# Designing a minibinder against the anti-Pycsar protein Apyc1

The site on Apyc1, a protein from Gammaproteobacteria, poses a problem of mixed chemistry. Small aliphatic side chains and prolines form a hydrophobic patch where a helix meets a strand, while arginines, amides and exposed backbone surround it. A binder has to cover the nonpolar surface and also accommodate the polar rim.

The target sequence is: MNWHLHFLGTGAAHAVELGSSAAVVERDGKPSLLIDCGPDTLDRYIAAYGEPPRALYITHIHMDHVAGMERLFFRLWFDENLRGKTRIYVHAALVPWLQGRVADYPGVLAEGGVNYWEAFRLIPCTRGFWHEGVWFDVFATRHHVQGTSYGLALGGSLVYTGDTRPVPEALALLGAGSEVIAHDCGLIGNPSHSGVDDLEREYAQAFRDRMVLYHYGSEADGRDLAARGYRVAHTGERIALPPPAPPRPGAG

The starting design, a helical minibinder of 89 residues, is: DDEEDDEAAVEEAREAARGMSPAEKEEVIRALAKEEGFDEEDQRLFMEYVELYDHLLFDPDSLLIVRALLHIAKQPGGLEYVREYLEEQ

Structure prediction before any mutation:
Amino acid sequence: MNWHLHFLGTGAAHAVELGSSAAVVERDGKPSLLIDCGPDTLDRYIAAYGEPPRALYITHIHMDHVAGMERLFFRLWFDENLRGKTRIYVHAALVPWLQGRVADYPGVLAEGGVNYWEAFRLIPCTRGFWHEGVWFDVFATRHHVQGTSYGLALGGSLVYTGDTRPVPEALALLGAGSEVIAHDCGLIGNPSHSGVDDLEREYAQAFRDRMVLYHYGSEADGRDLAARGYRVAHTGERIALPPPAPPRPGAG
Amino acid sequence: DDEEDDEAAVEEAREAARGMSPAEKEEVIRALAKEEGFDEEDQRLFMEYVELYDHLLFDPDSLLIVRALLHIAKQPGGLEYVREYLEEQ
Repeated sequence: MNWHLHFLGTGAAHAVELGSSAAVVERDGKPSLLIDCGPDTLDRYIAAYGEPPRALYITHIHMDHVAGMERLFFRLWFDENLRGKTRIYVHAALVPWLQGRVADYPGVLAEGGVNYWEAFRLIPCTRGFWHEGVWFDVFATRHHVQGTSYGLALGGSLVYTGDTRPVPEALALLGAGSEVIAHDCGLIGNPSHSGVDDLEREYAQAFRDRMVLYHYGSEADGRDLAARGYRVAHTGERIALPPPAPPRPGAG
Repeated sequence: DDEEDDEAAVEEAREAARGMSPAEKEEVIRALAKEEGFDEEDQRLFMEYVELYDHLLFDPDSLLIVRALLHIAKQPGGLEYVREYLEEQ
């Protein structure tokens, strides 16, 4: 089985031309899990796959990662064949916040009140979740307020950080094997995002050698990151992933 | 300011749940449902679902899951969704 990470967008919040950061875990060229759903993500997803996502993971509730959820809701709600069948995996602590960002208002229709979550299959999680026979680990990241942003890991295959300052403790636990490490990185860091100097300060070379950088500010920033010796994700690119390791005992 | 209070409340709930028996968690869950504004009948129904599918009571992070489910349950038709979710776990 061939595994890929397909970047639908690689941009920081204001880098419109790069697309909002979002990616799809693919199995044998077919979409398995969409990570985040920003303003342009749904259009890029449908252009790539011909249909709406059937599963998605939300890293956190900033609008550049969830703004596409209202359009997704309407697409699913008004199609009886799709209603209630798209899985949303999200850390349980984020559900009240996600409710306020995407669910409270769009559920108000001329037809009367609607439970937004009836368009989906919402699956709150904590340490991780099973999806299509594999276990995904969920881990906290450093993005503004603690406990509000969560990355995703597939053992032996992928660590996808989401938005974060460096998290060396998470990589030591979840990224110490063969994983490709998709890491938030702009050219210059700030209080909520990593910059390239932060990666070099906080991470051993063995981790940095397996990184694919995304969430940068421009094509020029991407070239500058590459000039520093990093692999940089490009919008539309499919990155080969090592196949996932068997689920460890006690997963789930 | 309120975001900081929410984070502290989440961590406090997680710490309090560590070491609780299933019966202690049950009592906390009833209190949470009342706090969220459920009437006695809906509190009873929610607890019936949690007790019927009791693996939730043994999860160390169960109170975070319960808070998430209570938010969903407040929506029209949300208790039905919670029942279906718990049946699938």

All structures and binding effects described here come from computational prediction, not from experiment.

At the start, binder helix 5 lays I65, A68, H71 and I72 across the patch, around target V95, P96, L122 and P124. Helix 6 follows the target strand from R121 to P124, and helix 1 reaches target V145 and Q146. Every mutation is in the binder, and each mutant is compared with the working design, the best one up to that point.

## An outlying loop and the middle of helix 5

The first mutant, F38L, changes a loop phenylalanine that has no stable contact with the target. Predicted affinity stays about the same, and the starting design is retained. The leucine makes no lasting contact either, so the exchange of one hydrophobic side chain for another appears to matter little here.

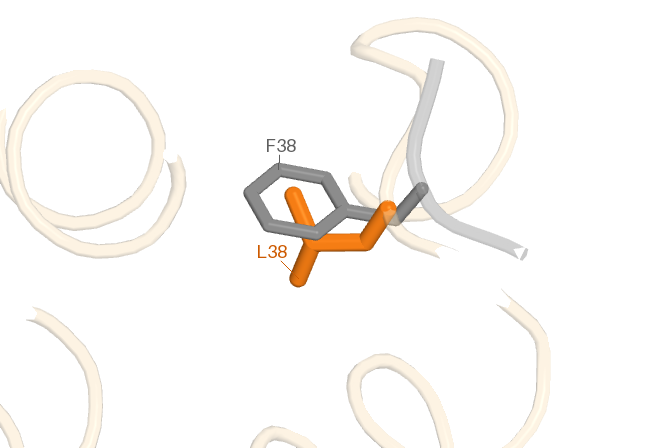
F38L is shown with the old side chain in gray and the new one in orange; target residues, blue in these close-ups, are too distant to appear. These views use one predicted model apiece and draw its polar contacts as dashes; the text counts only contacts that most of the models share.

A68V enlarges a helix 5 alanine that nestles against target A92, V95 and P124. This is expected to reduce affinity sharply, and it is dropped. The mutant has no reliably predicted binding pose, so its contacts cannot be read. The likely explanation is that the alanine methyl already fills the space, and a branched side chain keeps the helix from settling onto the patch.

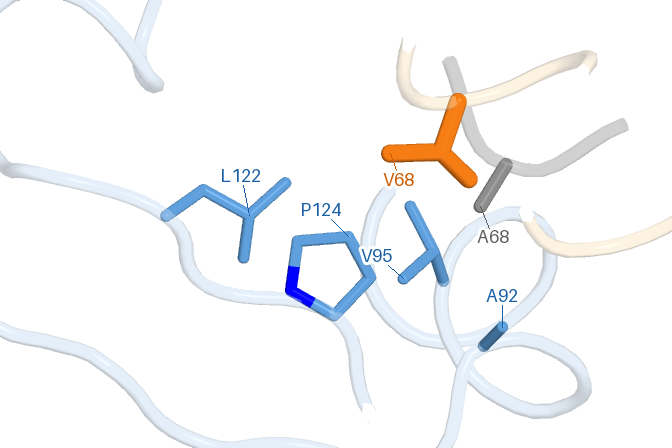
A68V is shown with target A92, V95, L122 and P124.

One helical turn along, H71T replaces a histidine that rests against target P96. The mutation is expected to enhance affinity, and this mutant becomes the working design. The threonine touches target V95 and Q99 as well as P96, suggesting that a compact, branched side chain fits the target helix better than an imidazole ring.

Other contacts shift too. Binder Q75 gains a hydrogen bond to target Q99, while binder D61 loses one to target T126. Binder Y81 gives up side-chain contact with target R121 and L122, and instead lies against W117 and hydrogen-bonds to its backbone. The benefit may therefore include a small reseating of the binder.

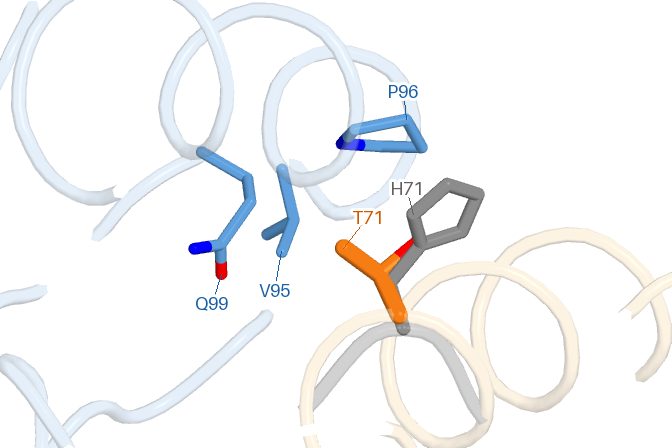
H71T is shown with target V95, P96 and Q99.

## The edge of helix 1 and the face of helix 6

E3K reverses the charge of a helix 1 glutamate that only grazes target W97. No appreciable change in affinity is expected, so E3 stays. The lysine finds no consistent partner on the target, and charge at this peripheral position seems to count for little.

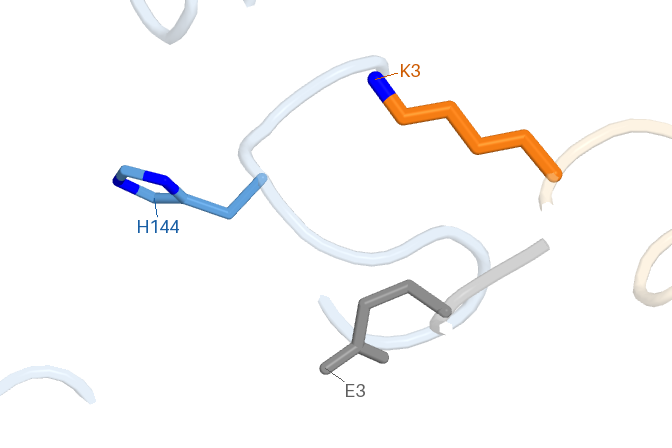
E3K is shown near target H144, with the old binder superimposed on the new pose.

In helix 6, Y81M removes a tyrosine that touches target W117 and E118 and hydrogen-bonds to the backbone of target W117, F120 and L122. The change is expected to enhance affinity, and it joins H71T in the working design. Methionine keeps the contacts with W117 and E118 but forms none of those hydrogen bonds. Binder I72 trades target V95 for P124, binder I65 loses P124, and binder E88 gains a salt bridge to target R87.

A flexible, nonpolar chain may fit beside the tryptophan more easily than a rigid ring. The tyrosine's hydrogen bonds could also be worth less than they appear, since burying a hydroxyl means stripping away its water.

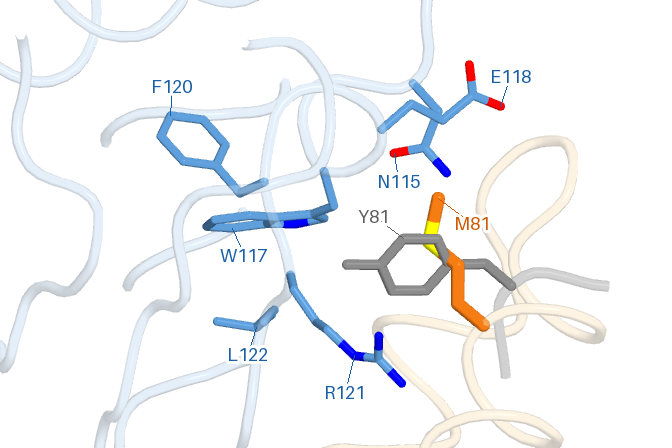
Y81M is shown with target N115, W117, E118, F120, R121 and L122.

Near the binder's C terminus, E88A removes a glutamate that forms salt bridges with target R87 and R121. Affinity is expected to hold roughly level, and the working design keeps E88. The alanine has no persistent target contact, so these ion pairs appear dispensable. That is plausible at an exposed rim, where water competes for both charges.

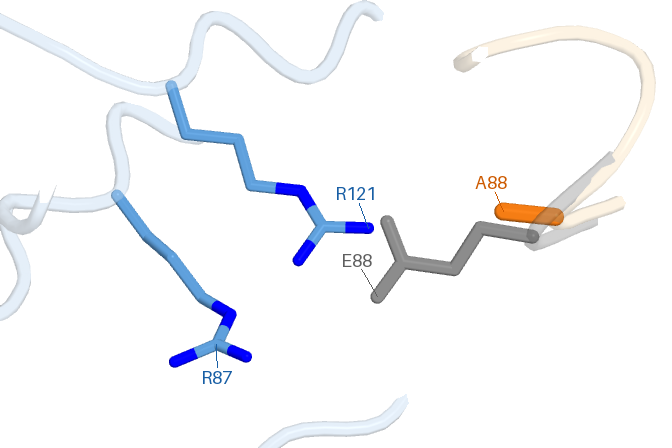
E88A is shown with target R87 and R121.

E88P puts proline in place of the same arginine-paired glutamate. Here a large reduction in affinity is expected, and the mutant is discarded. The proline does not engage the target, binder I72 loses target P124, and binder M81 loses target E118. Because alanine gives up the same salt bridges without penalty, the backbone is the more likely cause. Proline lacks an amide hydrogen and restricts backbone geometry, which could distort the end of helix 6 and disturb contacts farther in.

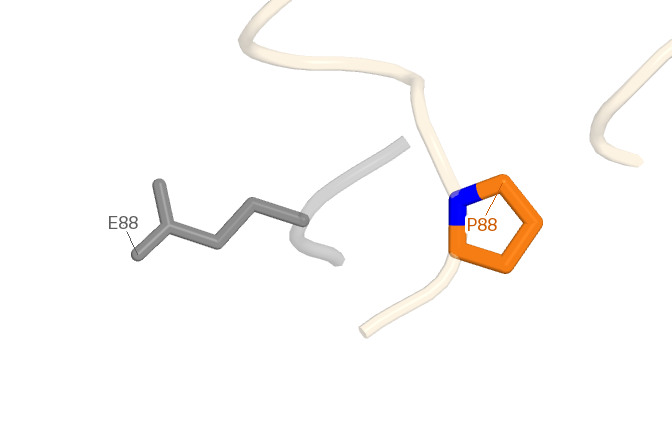
E88P is shown with the old binder superimposed on the new pose and no target residue close enough to draw.

## The loop beside target N115 and positions away from the target

P76L changes the proline in the loop between helices 5 and 6, which touches target N115 and forms a backbone hydrogen bond with it. The mutation is expected to reduce affinity greatly, so P76 is kept. The leucine lies against target W117 and E118 instead of N115. Binder Q75 also loses N115, and binder M81 loses W117. In helix 5, I65 picks up target P124 and C125, while I72 moves from P124 to V95.

The proline probably shapes the loop to meet N115, and leucine may also compete with M81 for the tryptophan. The new hydrophobic contacts do not appear to repay what is lost.

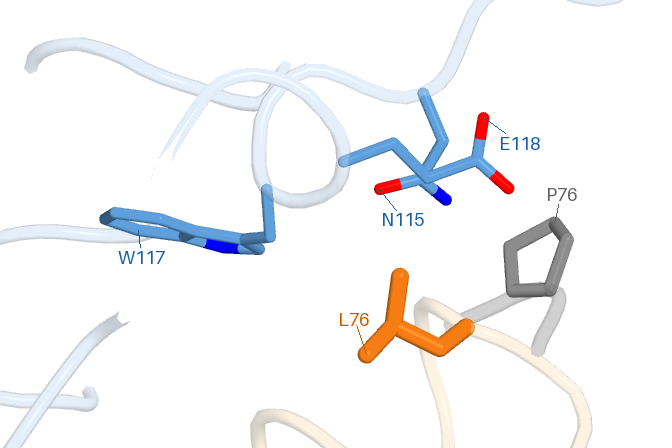
P76L is shown with target N115, W117 and E118.

A double mutant combines A8M in helix 1 with F38L, at positions where neither original residue has a sustained target contact. Together they are expected to enhance affinity, and both enter the working design. Neither new side chain settles against the target, although binder D61 regains a salt bridge to target R127.

The contacts at the mutated positions do not explain the gain, which might arise within the binder's own fold. F38L alone is neutral in the starting design, but A8M is not tested alone, so the credit belongs to the pair.

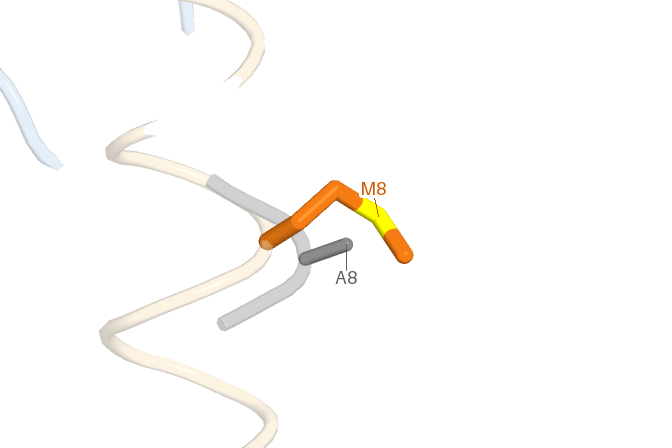
A8M is shown with no target residue near enough to draw.

A23E adds a negative charge in helix 2, replacing an alanine that has no regular target contact. Expected affinity is essentially unchanged, and the mutation is not adopted. The glutamate also finds no partner, consistent with a position outside the interface.

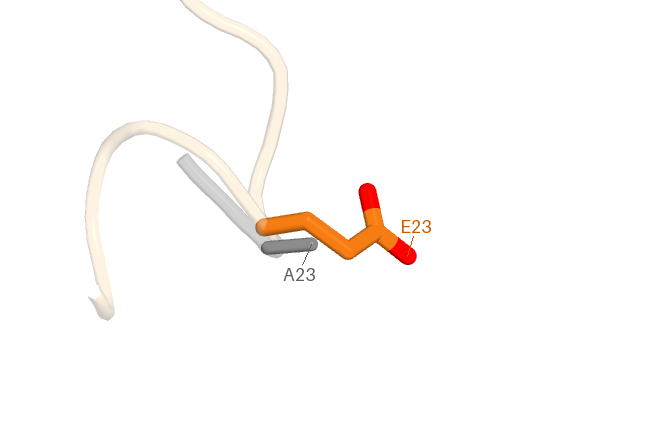
A23E is shown with no target residue within drawing range.

## Helices 5 and 6 along the hydrophobic patch

L64V and Y85W are introduced together. Binder L64 only brushes target H91, A92 and A93, whereas binder Y85 lies on target I123 and P124 and hydrogen-bonds to the P124 backbone. The pair is expected to leave affinity about where it is, and neither is carried forward.

The valine makes firmer contact with A92 and A93, and the tryptophan reproduces the tyrosine's interactions, hydrogen bond included. Binder T71 regains target P96 and binder Q75 hydrogen-bonds to target Q99, but binder E88 loses its salt bridge to target R87. Both aromatic residues offer a flat face and a hydrogen-bond donor, which may explain why either serves.

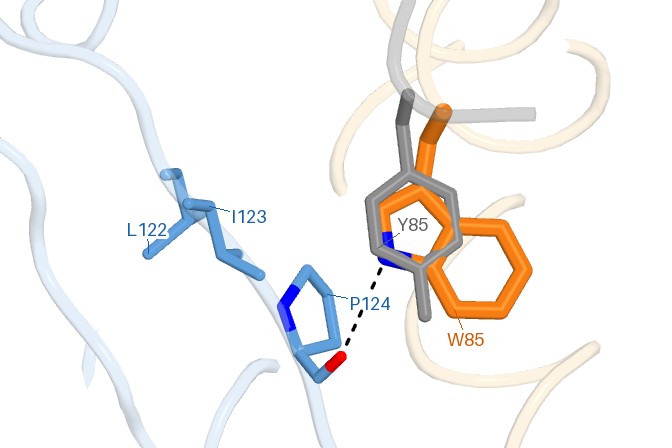
Y85W is shown with target L122, I123 and P124.

A68I puts isoleucine in place of the alanine enclosed by target A92, V95 and P124. A steep reduction in affinity is expected, and the alanine stays. As with valine, no dependable pose emerges. Both results point to a lack of room, although both residues are also β-branched and less favorable in a helix than alanine.

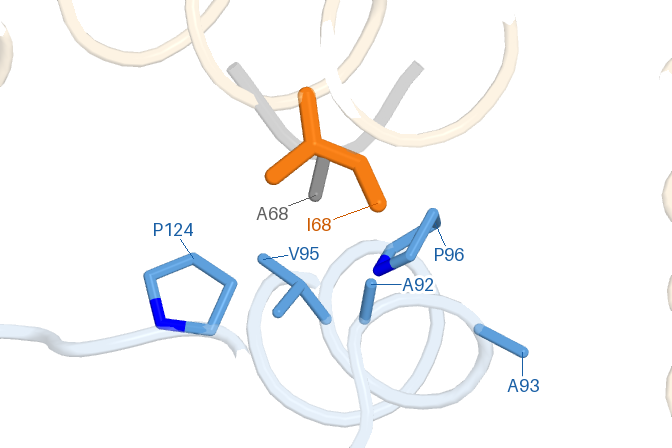
A68I is shown with target A92, A93, V95, P96 and P124.

L64V on its own shortens the leucine that skims target H91, A92 and A93. It has no clear predicted effect on affinity, and the working design stands. Valine again sits against A92 and A93, and binder Q75 hydrogen-bonds to target Q99, while binder E7 loses target V145. This edge of the patch seems to accept either aliphatic residue.

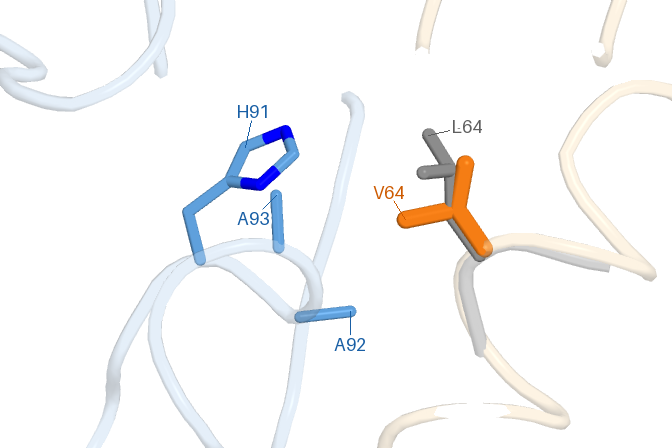
L64V is shown with target H91, A92 and A93.

T71V swaps a hydroxyl for a methyl on the threonine, which at this stage touches target V95 and Q99. Affinity is expected to be similar, so threonine remains. Valine keeps those contacts and adds target P96. The two residues have nearly the same shape, which suggests that the earlier gain over histidine reflects size and fit rather than the hydroxyl.

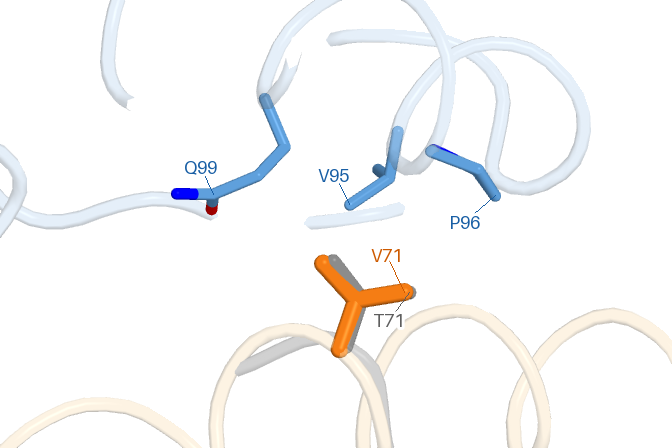
T71V is shown with target V95, P96 and Q99.

Another mutant pairs D42S, at a helix 3 aspartate with no stable target contact, with L64V, at the leucine lightly touching target H91, A92 and A93. The combination is expected neither to enhance nor to reduce affinity noticeably, and it is set aside. Serine does not engage the target, and valine once more meets A92 and A93. Since L64V alone is neutral, D42S appears to add little.

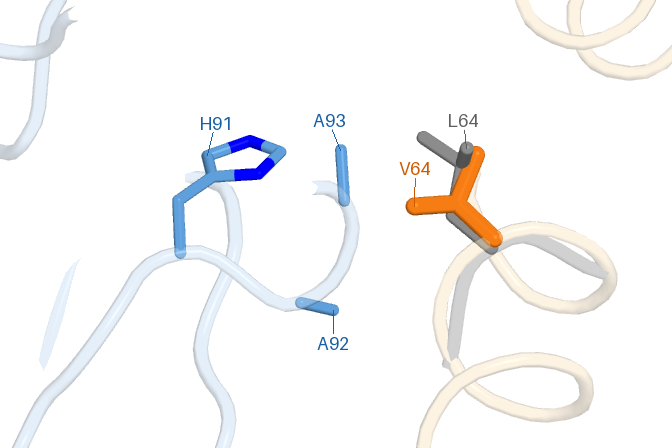
L64V, from the mutant that also carries D42S, is shown with target H91, A92 and A93.

## The resulting complex

The best design overall carries A8M, F38L, H71T and Y81M. Its interface is modelled with confidence, and it is expected to bind far more strongly than the starting design.

Its sequence is: DDEEDDEMAVEEAREAARGMSPAEKEEVIRALAKEEGLDEEDQRLFMEYVELYDHLLFDPDSLLIVRALLTIAKQPGGLEMVREYLEEQ

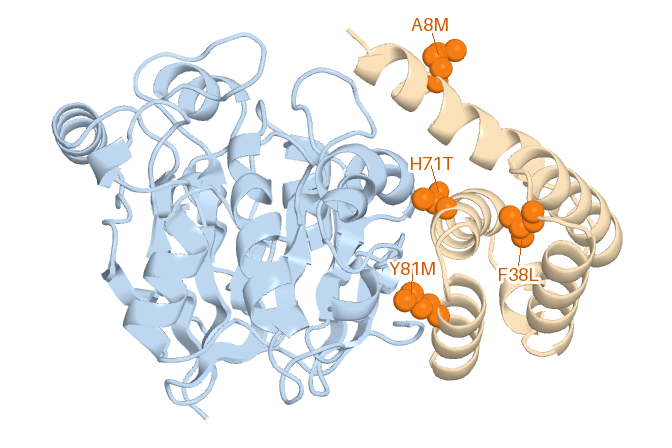
The whole final complex is shown with the target in pale blue, the binder in pale orange and the side chains that differ from the start as orange spheres.

## What Apyc1 asks of a binder

The predictions favor a helix seated closely on the hydrophobic patch. Binder position 68 needs a very small side chain against target A92, V95 and P124, with alanine strongly preferred to valine or isoleucine. Position 71 favors compact threonine or valine beside target V95 and Q99. Binder I65 and I72 flank these positions, touching target T126 and L122, though neither is tested by mutation.

Beyond helix 5, the predictions favor proline at binder position 76 beside target N115, and flexible methionine over tyrosine at 81 against target W117 and E118. At 85, an aromatic hydrogen-bond donor suits target I123 and P124, with tryptophan tolerated in the one combination tried. A8M and F38L are best kept as a pair, although their benefit is unexplained.

On the rim, binder D59 and D61 pair with target R127, binder E84 with target R121, and binder E88 with target R87, while helix 1 reaches target W97, V145 and Q146. Of the rim charges, only E3 and E88 are tested, and neither appears essential. The changes to avoid are added bulk at 68, leucine in place of the loop proline at 76, and proline within helix 6 at 88.